The target is a YCII-related domain-containing protein from Burkholderiaceae, possibly just one domain of it: MHIIVYCLDHPETAERRRTHFAAHKARLQASPLRALIAGPLTEPDGTTSGSFFLYESEDIETVRHFVLDDPFNTAGIWKTVDIRHFENRVNSH

The starting binder is a nanobody (VHH): QVQLVESGGALVQPGGSLRLSCAASGFTDGYNEMRWYRQAPGKEREWVAYINLDTGGTSYEDSVKGRFTISRDDARNTVYLQMNSLKPEDTAVYYCAKTVRVSRGLWGNSWGQGTQVTVSS

A model of the two together, with the target as the first chain:
Amino acid sequence: MHIIVYCLDHPETAERRRTHFAAHKARLQASPLRALIAGPLTEPDGTTSGSFFLYESEDIETVRHFVLDDPFNTAGIWKTVDIRHFENRVNSH
Amino acid sequence: QVQLVESGGALVQPGGSLRLSCAASGFTDGYNEMRWYRQAPGKEREWVAYINLDTGGTSYEDSVKGRFTISRDDARNTVYLQMNSLKPEDTAVYYCAKTVRVSRGLWGNSWGQGTQVTVSS
């Protein structure tokens, strides 16, 4: 089962995002949750405006707890976190 | 709906201590944590401390580690911020915040009104 996570940053959080990036990355790498896609949302001027994740998991509550404890959320980088079931219908690989 | 009320802000001298309180009331939905933020004049609001109310796990911004302690009183639905060794740089309005469900799948912050802490010699 697929679950998407769409996060929007508070304004002017780029420095805080840089400060907490190593902890964020290490936590994702150590997790048994399988992130199929993960990365920042970018603006045309090259700035970061959020994060996006695609998880493979049978339990959305497990994903929710994992994501809400992310260093980017606990350090107040993410303004909102949107977590949804996703049905994968098209794969272009 | 959740309502958050901060209290305990005061004027203190450098090296002093304060304890801030954040009382929570009303409905909360599914995710159980509290955070402290602060906003100094002319600056944006910055994160200070975090507590997970299910596990007891805590974390702190580097500039306050060893000086500030976040804790809870579950019987009163209250979270505290014990601030020791206060510095002029700690002068700010302090806010508590709680992650709440805004709509199905969407999580955001609910904020209190803030309490003023002033550290001045």
């Amino acid at each position: 089962m697929h679950i998407i996570v769409y996060c929007l940053d508070h304004p002017e959080t780029a420095e805080r995002r840089r400060t907490h990036f190593a902890a964020h990355k290490a936590r994702l790498q150590a997790s048994p949750l399988r992130a199929l896609i993960a990365g920042p949302l970018t603006e045309p001027d090259g700035t970061t405006s959020g994060s996006f994740f695609l998880y493979e998991s049978e339990d959305i509550e497990t994903v929710r707890h994992f994501v809400l404890d992310d260093p980017f959320n606990t350090a107040g980088i993410w303004k909102t976190v949107d977590i949804r079931h996703f049905e994968n219908r098209v794969n272009s690989h | 709906q959740v309502q958050l009320v901060e209290s305990g802000g005061a004027l203190v001298q450098p090296g002093g201590s304060l304890r801030l309180s954040c009382a929570a009331s009303g409905f909360t939905d599914g995710y159980n944590e509290m955070r402290w933020y602060r906003q100094a004049p002319g600056k944006e609001r910055e994160w200070v401390a975090y507590i997970n109310l299910d596990t007891g796990g805590t974390s702190y911004e580097d500039s306050v580690k060893g000086r500030f302690t976040i804790s809870r009183d579950d019987a009163r639905n209250t979270v505290y911020l014990q601030m020791n060794s206060l510095k002029p740089e700690d002068t700010a309005v302090y806010y508590c915040a709680k992650t709440v469900r805004v709509s199905r799948g969407l999580w955001g912050n609910s904020w209190g009104q803030g309490t003023q802490v002033t550290v001045s010699s």

Both chains are numbered sequentially, with no antibody numbering scheme. Every structure and every effect on binding described here was predicted by computation rather than measured.

The site had a strand part and a helical part. In the starting model, binder CDR3 residues R104 to W107 ran along target strand T80 to R84, held by backbone hydrogen bonds, while the W107 ring lay against target R64, L68 and I83. On the helical side, binder Y31 and R35 in CDR1 and Y50 in CDR2 reached target L68, D69, N73 and T74. The framework took part too, with binder W47 against target H20, T74 and A75. Each trial was compared with the best design up to that point, called the parent sequence.

Trial 1 made the changes G30→D + R104→Y + L106→N, and predicted affinity decreased. Binder G30 had grazed target H65, R104 had made a backbone hydrogen bond with target R84, and L106 had rested on target T80 and D82. The variant could not be placed reliably on the target. A polar asparagine may cover the strand less well than leucine, but its effect could not be separated from the other two.

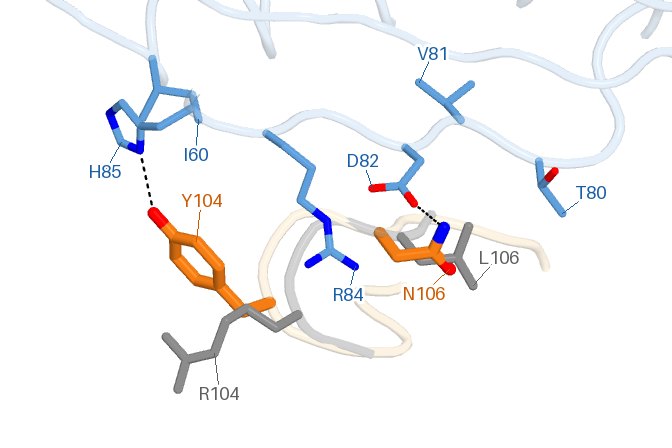
Binder changes L106→N and R104→Y near target T80, D82 and R84, with old side chains in gray, new ones in orange and target residues in blue. These views use one predicted model apiece and draw its polar contacts as dashes; the description keeps to bonds found in a majority of the models.

In trial 2, L106→I left predicted affinity about the same, and the parent sequence was kept. Isoleucine has the size and hydrophobicity of the leucine that lay over target T80 and D82, which may be why it was tolerated. Its own contacts were unclear because the modelled pose was uncertain.

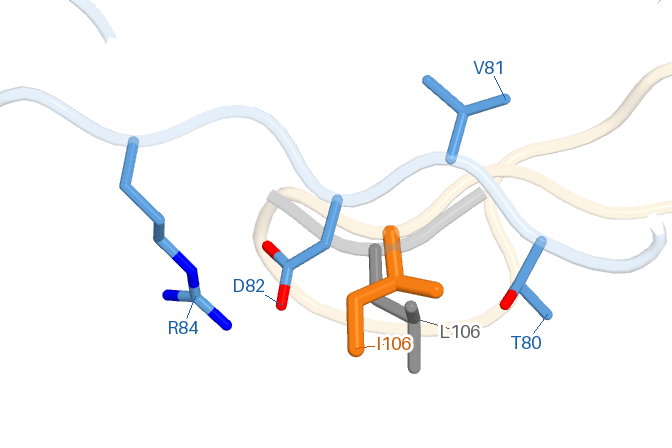
Binder change L106→I beside target T80, V81, D82 and R84.

Trial 3, D29→F, decreased predicted affinity. This CDR1 aspartate had no consistent partner on the target, and the variant gave no dependable pose, so contacts did not explain the result.

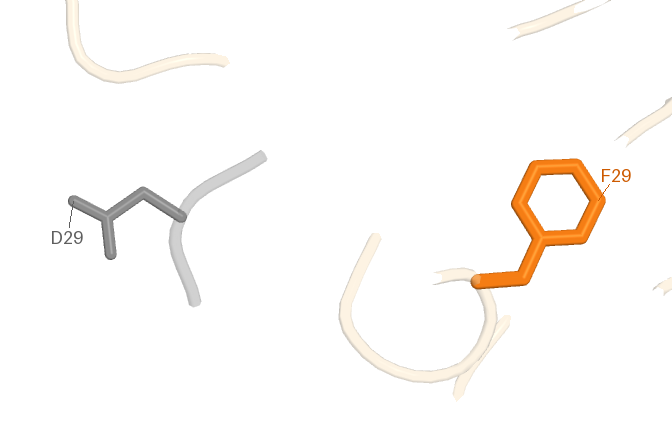
Binder change D29→F, with the variant overlaid on the earlier pose and no target residue near enough to draw.

With R101→L in trial 4, predicted affinity increased. The CDR3 arginine had sat near target R64, putting two positive charges together. Leucine made no lasting contact itself, so relief of that repulsion was the likeliest benefit. Elsewhere, binder W47 gained contact with target R16 and G76, and binder W107 with target V81, while binder R35, Y37 and R45 gave up contacts. The L101 variant became the parent sequence.

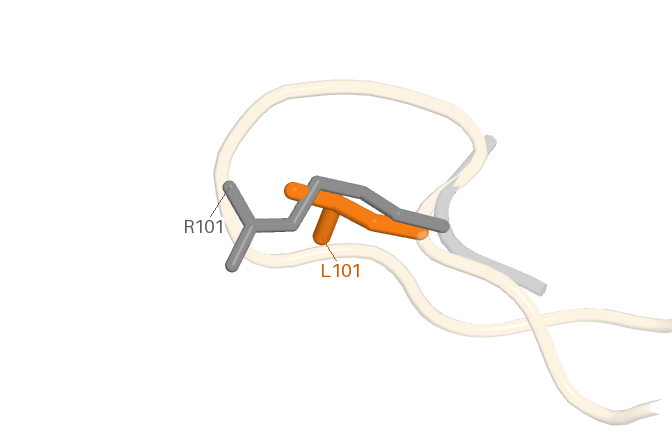
Binder change R101→L, with no target residue near enough to draw.

Trial 5 combined G57→S + W107→F + G108→K and gave a large decrease in predicted affinity. Binder G57 had no regular contact, and G108 only brushed target K79, but W107 had nestled among target R64, L68, V81 and I83. Phenylalanine would fill less of that space, and a lysine at 108 might repel target K79. With no reliable model of the new complex, both explanations remained inferences.

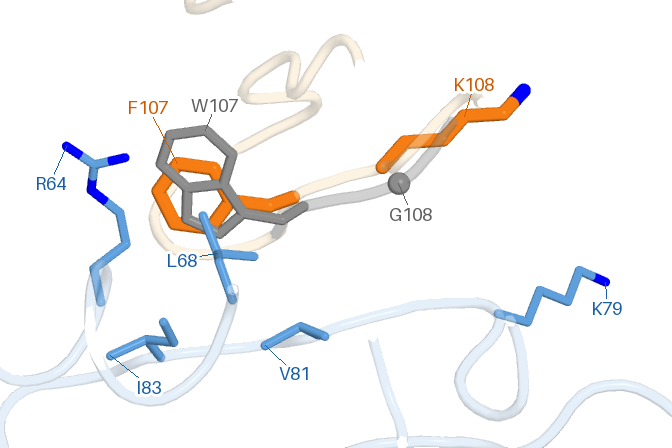
Binder changes W107→F and G108→K among target R64, L68, K79, V81 and I83.

After R35→H + G105→L + L106→I in trial 6, predicted affinity decreased sharply. Binder R35 had hydrogen bonded to the backbone of target N73, and binder G105 had paired backbone to backbone with target I83. No clear pose emerged. Since I106 alone had been neutral, suspicion fell on the other two changes: histidine lacks arginine's reach, and leucine adds bulk where the two backbones meet.

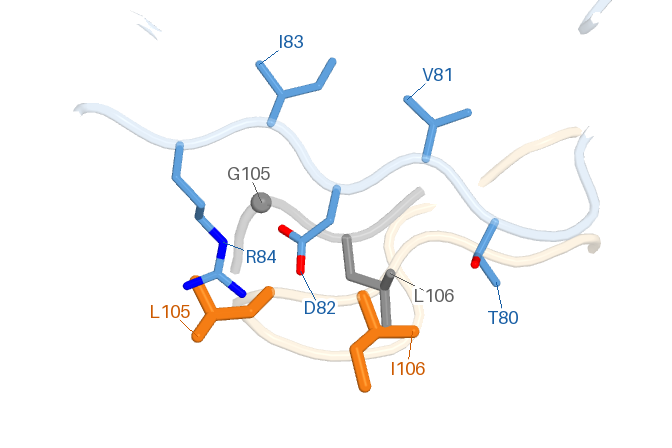
Binder changes G105→L and L106→I, overlaid on the earlier pose along target T80 to R84.

Trial 7 tested T99→Y + G105→Y + L106→W, and predicted affinity decreased greatly. In the parent sequence, T99 lightly touched target L68 and N73, while G105 and L106 lay along the target strand. Three new aromatic rings could have crowded CDR3 away from that surface, though the variant's position was too uncertain to show it.

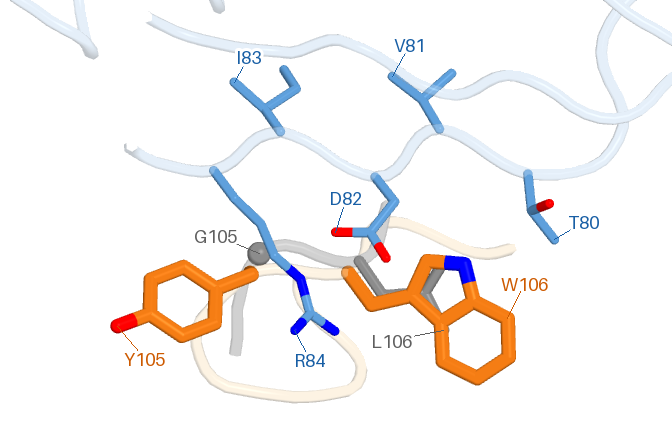
Binder changes L106→W and G105→Y beside target T80 to R84.

Y31→N + S59→G + G105→D, in trial 8, brought a steep decrease in predicted affinity. Binder Y31 had leaned on target L68 and hydrogen bonded to its backbone, and binder S59 had skimmed target T74. The new contacts could not be established. Asparagine may have been too short to stand in for tyrosine, and aspartate at 105 may have disturbed the pairing with target I83.

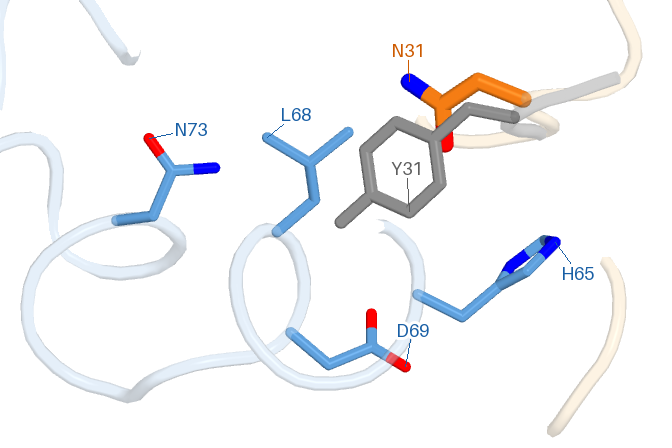
Binder change Y31→N, overlaid on the earlier pose near target H65, L68, D69 and N73.

Trial 9 introduced E33→A + Y50→T + L106→I, which increased predicted affinity. Binder Y50 had hydrogen bonded to target D69, whereas T50 bonded to the backbone of target T74 and stayed in contact with that residue. Binder I106 covered target T80 and D82 as leucine had, although the W107 side chain lost touch with target V81. Position 33 in CDR1 had no stable contact before or after, but removing its negative charge may have helped near an acidic residue such as target D69. No single change could take the credit, and all three entered the parent sequence.

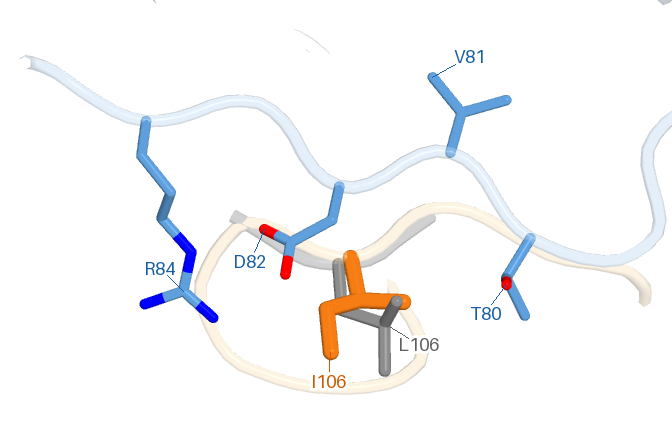
Binder change L106→I over target T80, V81, D82 and R84.

In trial 10, R35→S + W107→F + G108→E decreased predicted affinity by a wide margin. The complex could not be modelled with confidence, but serine probably could not reach target N73 as arginine had, and phenylalanine offered less surface to target R64, L68 and I83. Glutamate at 108 could in principle attract target K79. Any such benefit was outweighed, and both charges at 108 had now fared poorly alongside F107.

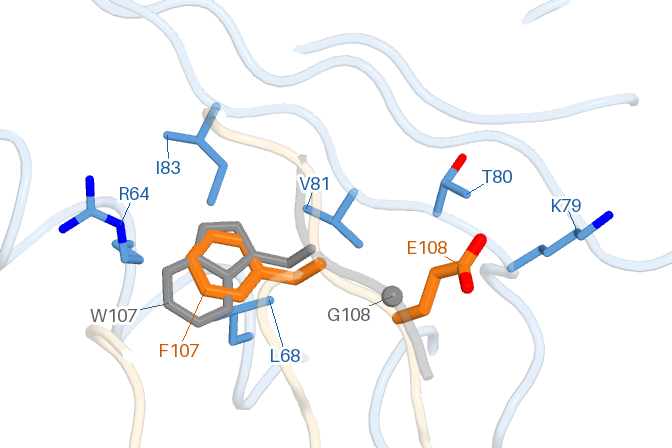
Binder changes W107→F and G108→E near target R64, L68, K79, V81 and I83.

Trial 11 was the single reversal I106→L, and predicted affinity increased. Both isomers rested on target T80 and D82, but with leucine, binder W107 regained side-chain contact with target V81 and binder E44 touched target P11. Leucine branches farther from the backbone and may have let its neighbour settle better. The same pair had been about equal in trial 2, so the preference seemed to depend on the surrounding sequence. L106 was carried forward.

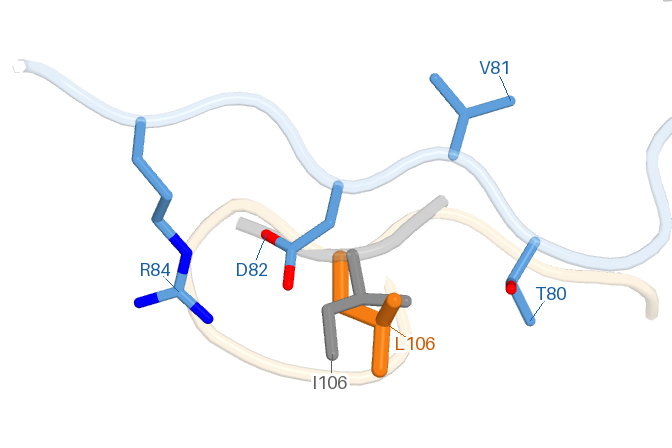
Binder change I106→L next to target T80, V81, D82 and R84.

For T50→Y + T99→N + V102→G in trial 12, the result was a large decrease in predicted affinity. Only binder T50 had held a regular contact, with target T74, and the variant had no trustworthy pose, so contacts explained little. Tyrosine had been accommodated at 50 before. That pointed tentatively to the CDR3 changes, which might have altered or loosened the loop.

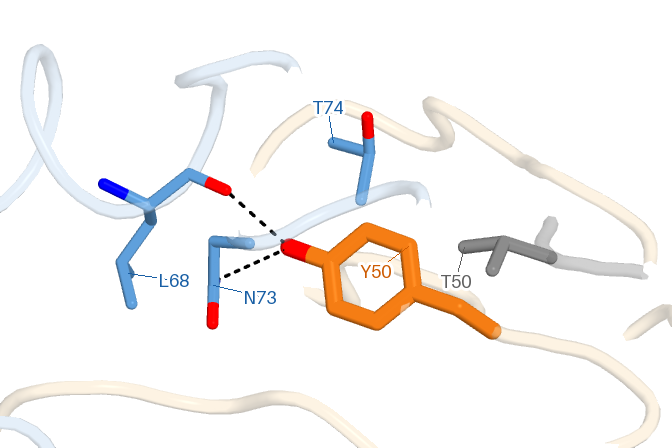
Binder change T50→Y near target L68, N73 and T74.

Trial 13 made T50→Y + G57→S + L106→I, with an increase in predicted affinity. The nanobody shifted on the target. Binder Y50 lay against target D69 and hydrogen bonded to it, in place of threonine's contacts with target T74. Binder R35 left the backbone of target N73 for that of L68 and formed a salt bridge with target D69. Binder Y31 gained contact with target H65, and binder E44 moved away from target P11 and the similarly charged E12.

Binder S57 had no consistent partner, and I106 kept the usual contacts with target T80 and D82. The gain plausibly came from the reorganized polar contacts around target D69, but no one change was isolated. This variant became the parent sequence.

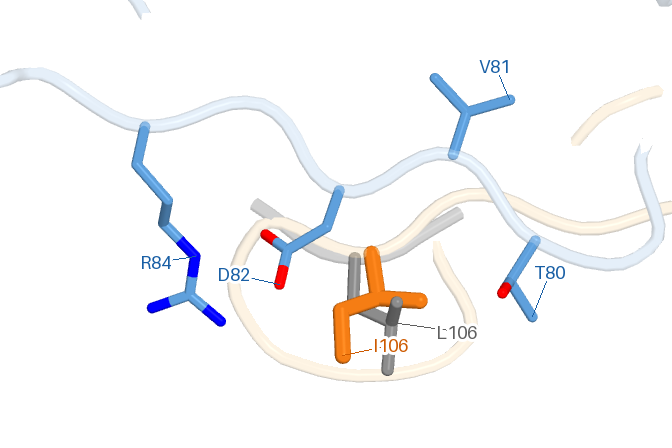
Binder change L106→I alongside target T80, V81, D82 and R84.

R35→L, on its own in trial 14, decreased predicted affinity. Arginine had linked the target's L68 backbone, D69 and T74, while leucine held on to none of them. The pose moved, giving binder G30 and W47 new contacts but breaking others, including the salt bridge from binder E44 to target R16. This polar patch appeared to favor a long, positively charged hydrogen bond donor over a hydrophobic side chain.

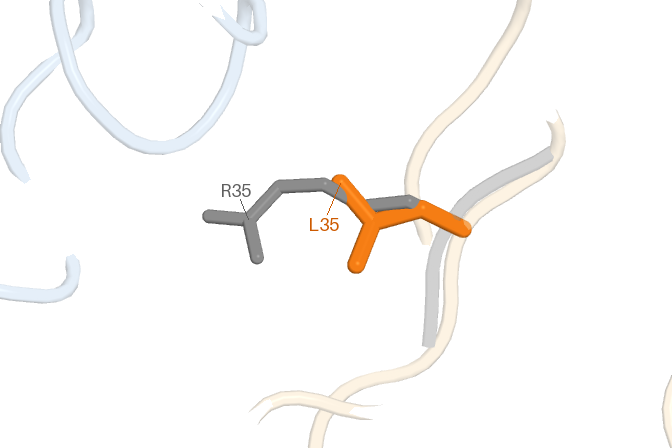
Binder change R35→L, with the old binder overlaid on the new pose and no target residue near enough to draw.

Trial 15 tried Y50→W, and predicted affinity was essentially unchanged. Tryptophan lay against target D69 and T74 without tyrosine's hydrogen bond to D69. Binder R35 lost its salt bridge and its bond to target L68 but found the backbones of target N73 and T74. These and other exchanges seemed to balance, suggesting that the patch could be engaged in more than one way. The parent sequence kept Y50.

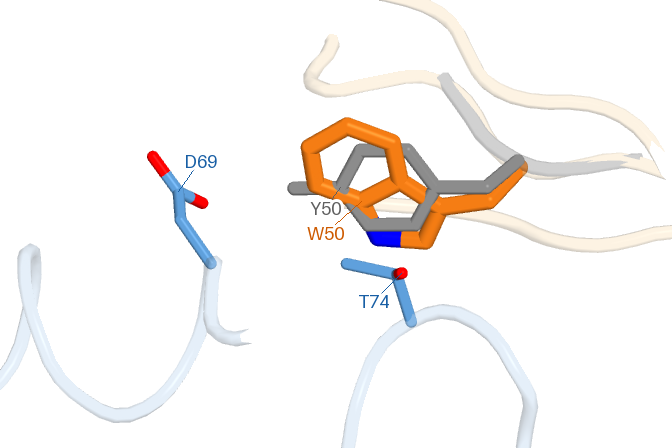
Binder change Y50→W beside target D69 and T74, with the old binder overlaid on the new pose.

In trial 16, T99→Y caused a large decrease in predicted affinity. Threonine had touched only target L68, whereas tyrosine also reached target N73 and V81 and hydrogen bonded to N73. Binder R35 and W47 gained contacts as well. However, CDR1 residues G30, Y31 and R35 lost their respective links to target R64, H65 and L68. The ring may have wedged into the interface at the expense of CDR1, so that one residue made more contacts while the overall fit suffered.

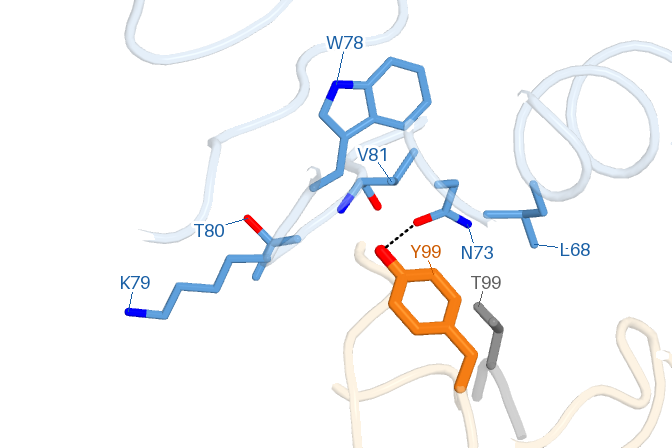
Binder change T99→Y among target L68, N73, W78 and V81.

Trial 17 combined R35→S + W107→K + N109→F, and predicted affinity decreased steeply. It removed both the arginine facing target D69 and the ring lying against target R64, L68 and I83. Binder N109 had made only glancing contact with target W78. No pose was dependable, but lysine would be expected to replace an aromatic surface poorly, especially beside positively charged target R64.

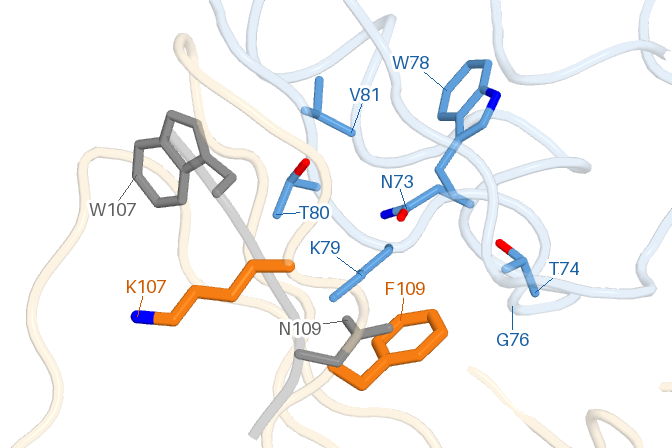
Binder changes W107→K and N109→F, overlaid on the earlier pose near target N73, W78, K79 and V81.

With R104→Q + G105→I + W107→P in trial 18, predicted affinity decreased greatly. The original residues had made backbone hydrogen bonds with target R84, I83 and V81, respectively. Proline has no backbone NH to donate, and isoleucine is far more restricted than glycine. Disrupted strand pairing was therefore a reasonable guess, although the variant could not be positioned well enough to confirm it.

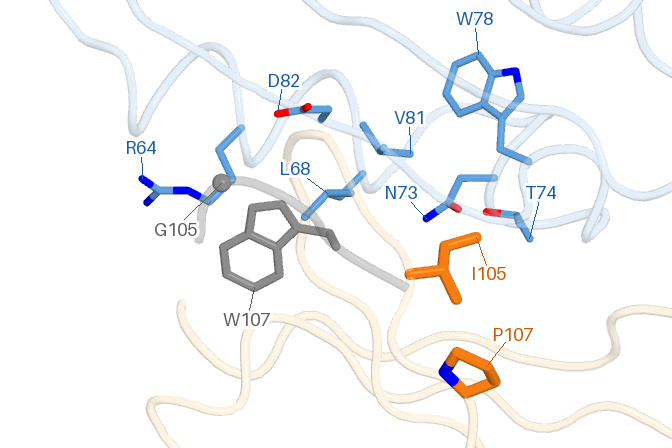
Binder changes W107→P and G105→I, overlaid on the earlier pose near target R64, L68, V81 and D82.

The best design overall came from trial 13. It differed from the start by E33→A + G57→S + R101→L + L106→I, had a confidently modelled interface, and showed a large increase in predicted affinity over the starting binder.

Its sequence was: QVQLVESGGALVQPGGSLRLSCAASGFTDGYNAMRWYRQAPGKEREWVAYINLDTGSTSYEDSVKGRFTISRDDARNTVYLQMNSLKPEDTAVYYCAKTVLVSRGIWGNSWGQGTQVTVSS

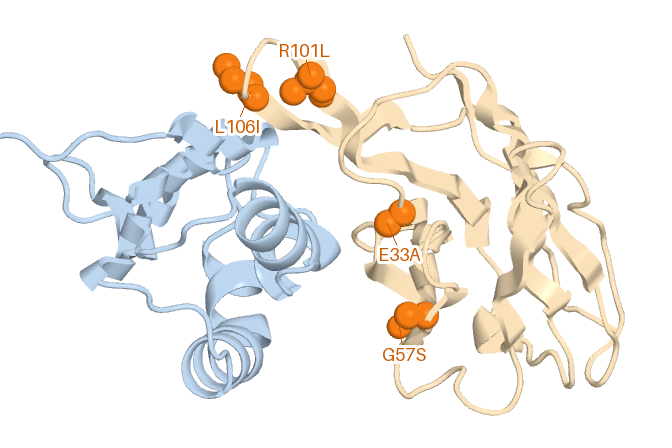
The whole final complex, with the target in pale blue, the binder in pale orange and the side chains that differ from the start as orange spheres.

Along the target strand, the predictions favored a CDR3 that paired its backbone with target V81 and I83. That meant glycine at binder 105, leucine or isoleucine at 106 over target T80 and D82, and tryptophan at 107 against target R64, L68 and I83. Every variant that replaced G105 or W107 had much lower predicted affinity, though each carried other changes too.

On the helical side, they favored arginine at binder 35 to hydrogen bond across target L68 to T74. Binder Y31 lay against target H65, L68 and D69, but was never tested alone. Binder position 50 was more forgiving, with tyrosine, tryptophan and threonine each accommodated in some setting. Leucine was preferred to arginine at binder 101, near target R64, and the small threonine to tyrosine at 99. The things to avoid, on these predictions, were positive charge beside target R64, a bulky ring at binder 99, loss of the long polar side chain at 35, and changes likely to crowd or break the backbone pairing from 105 to 107.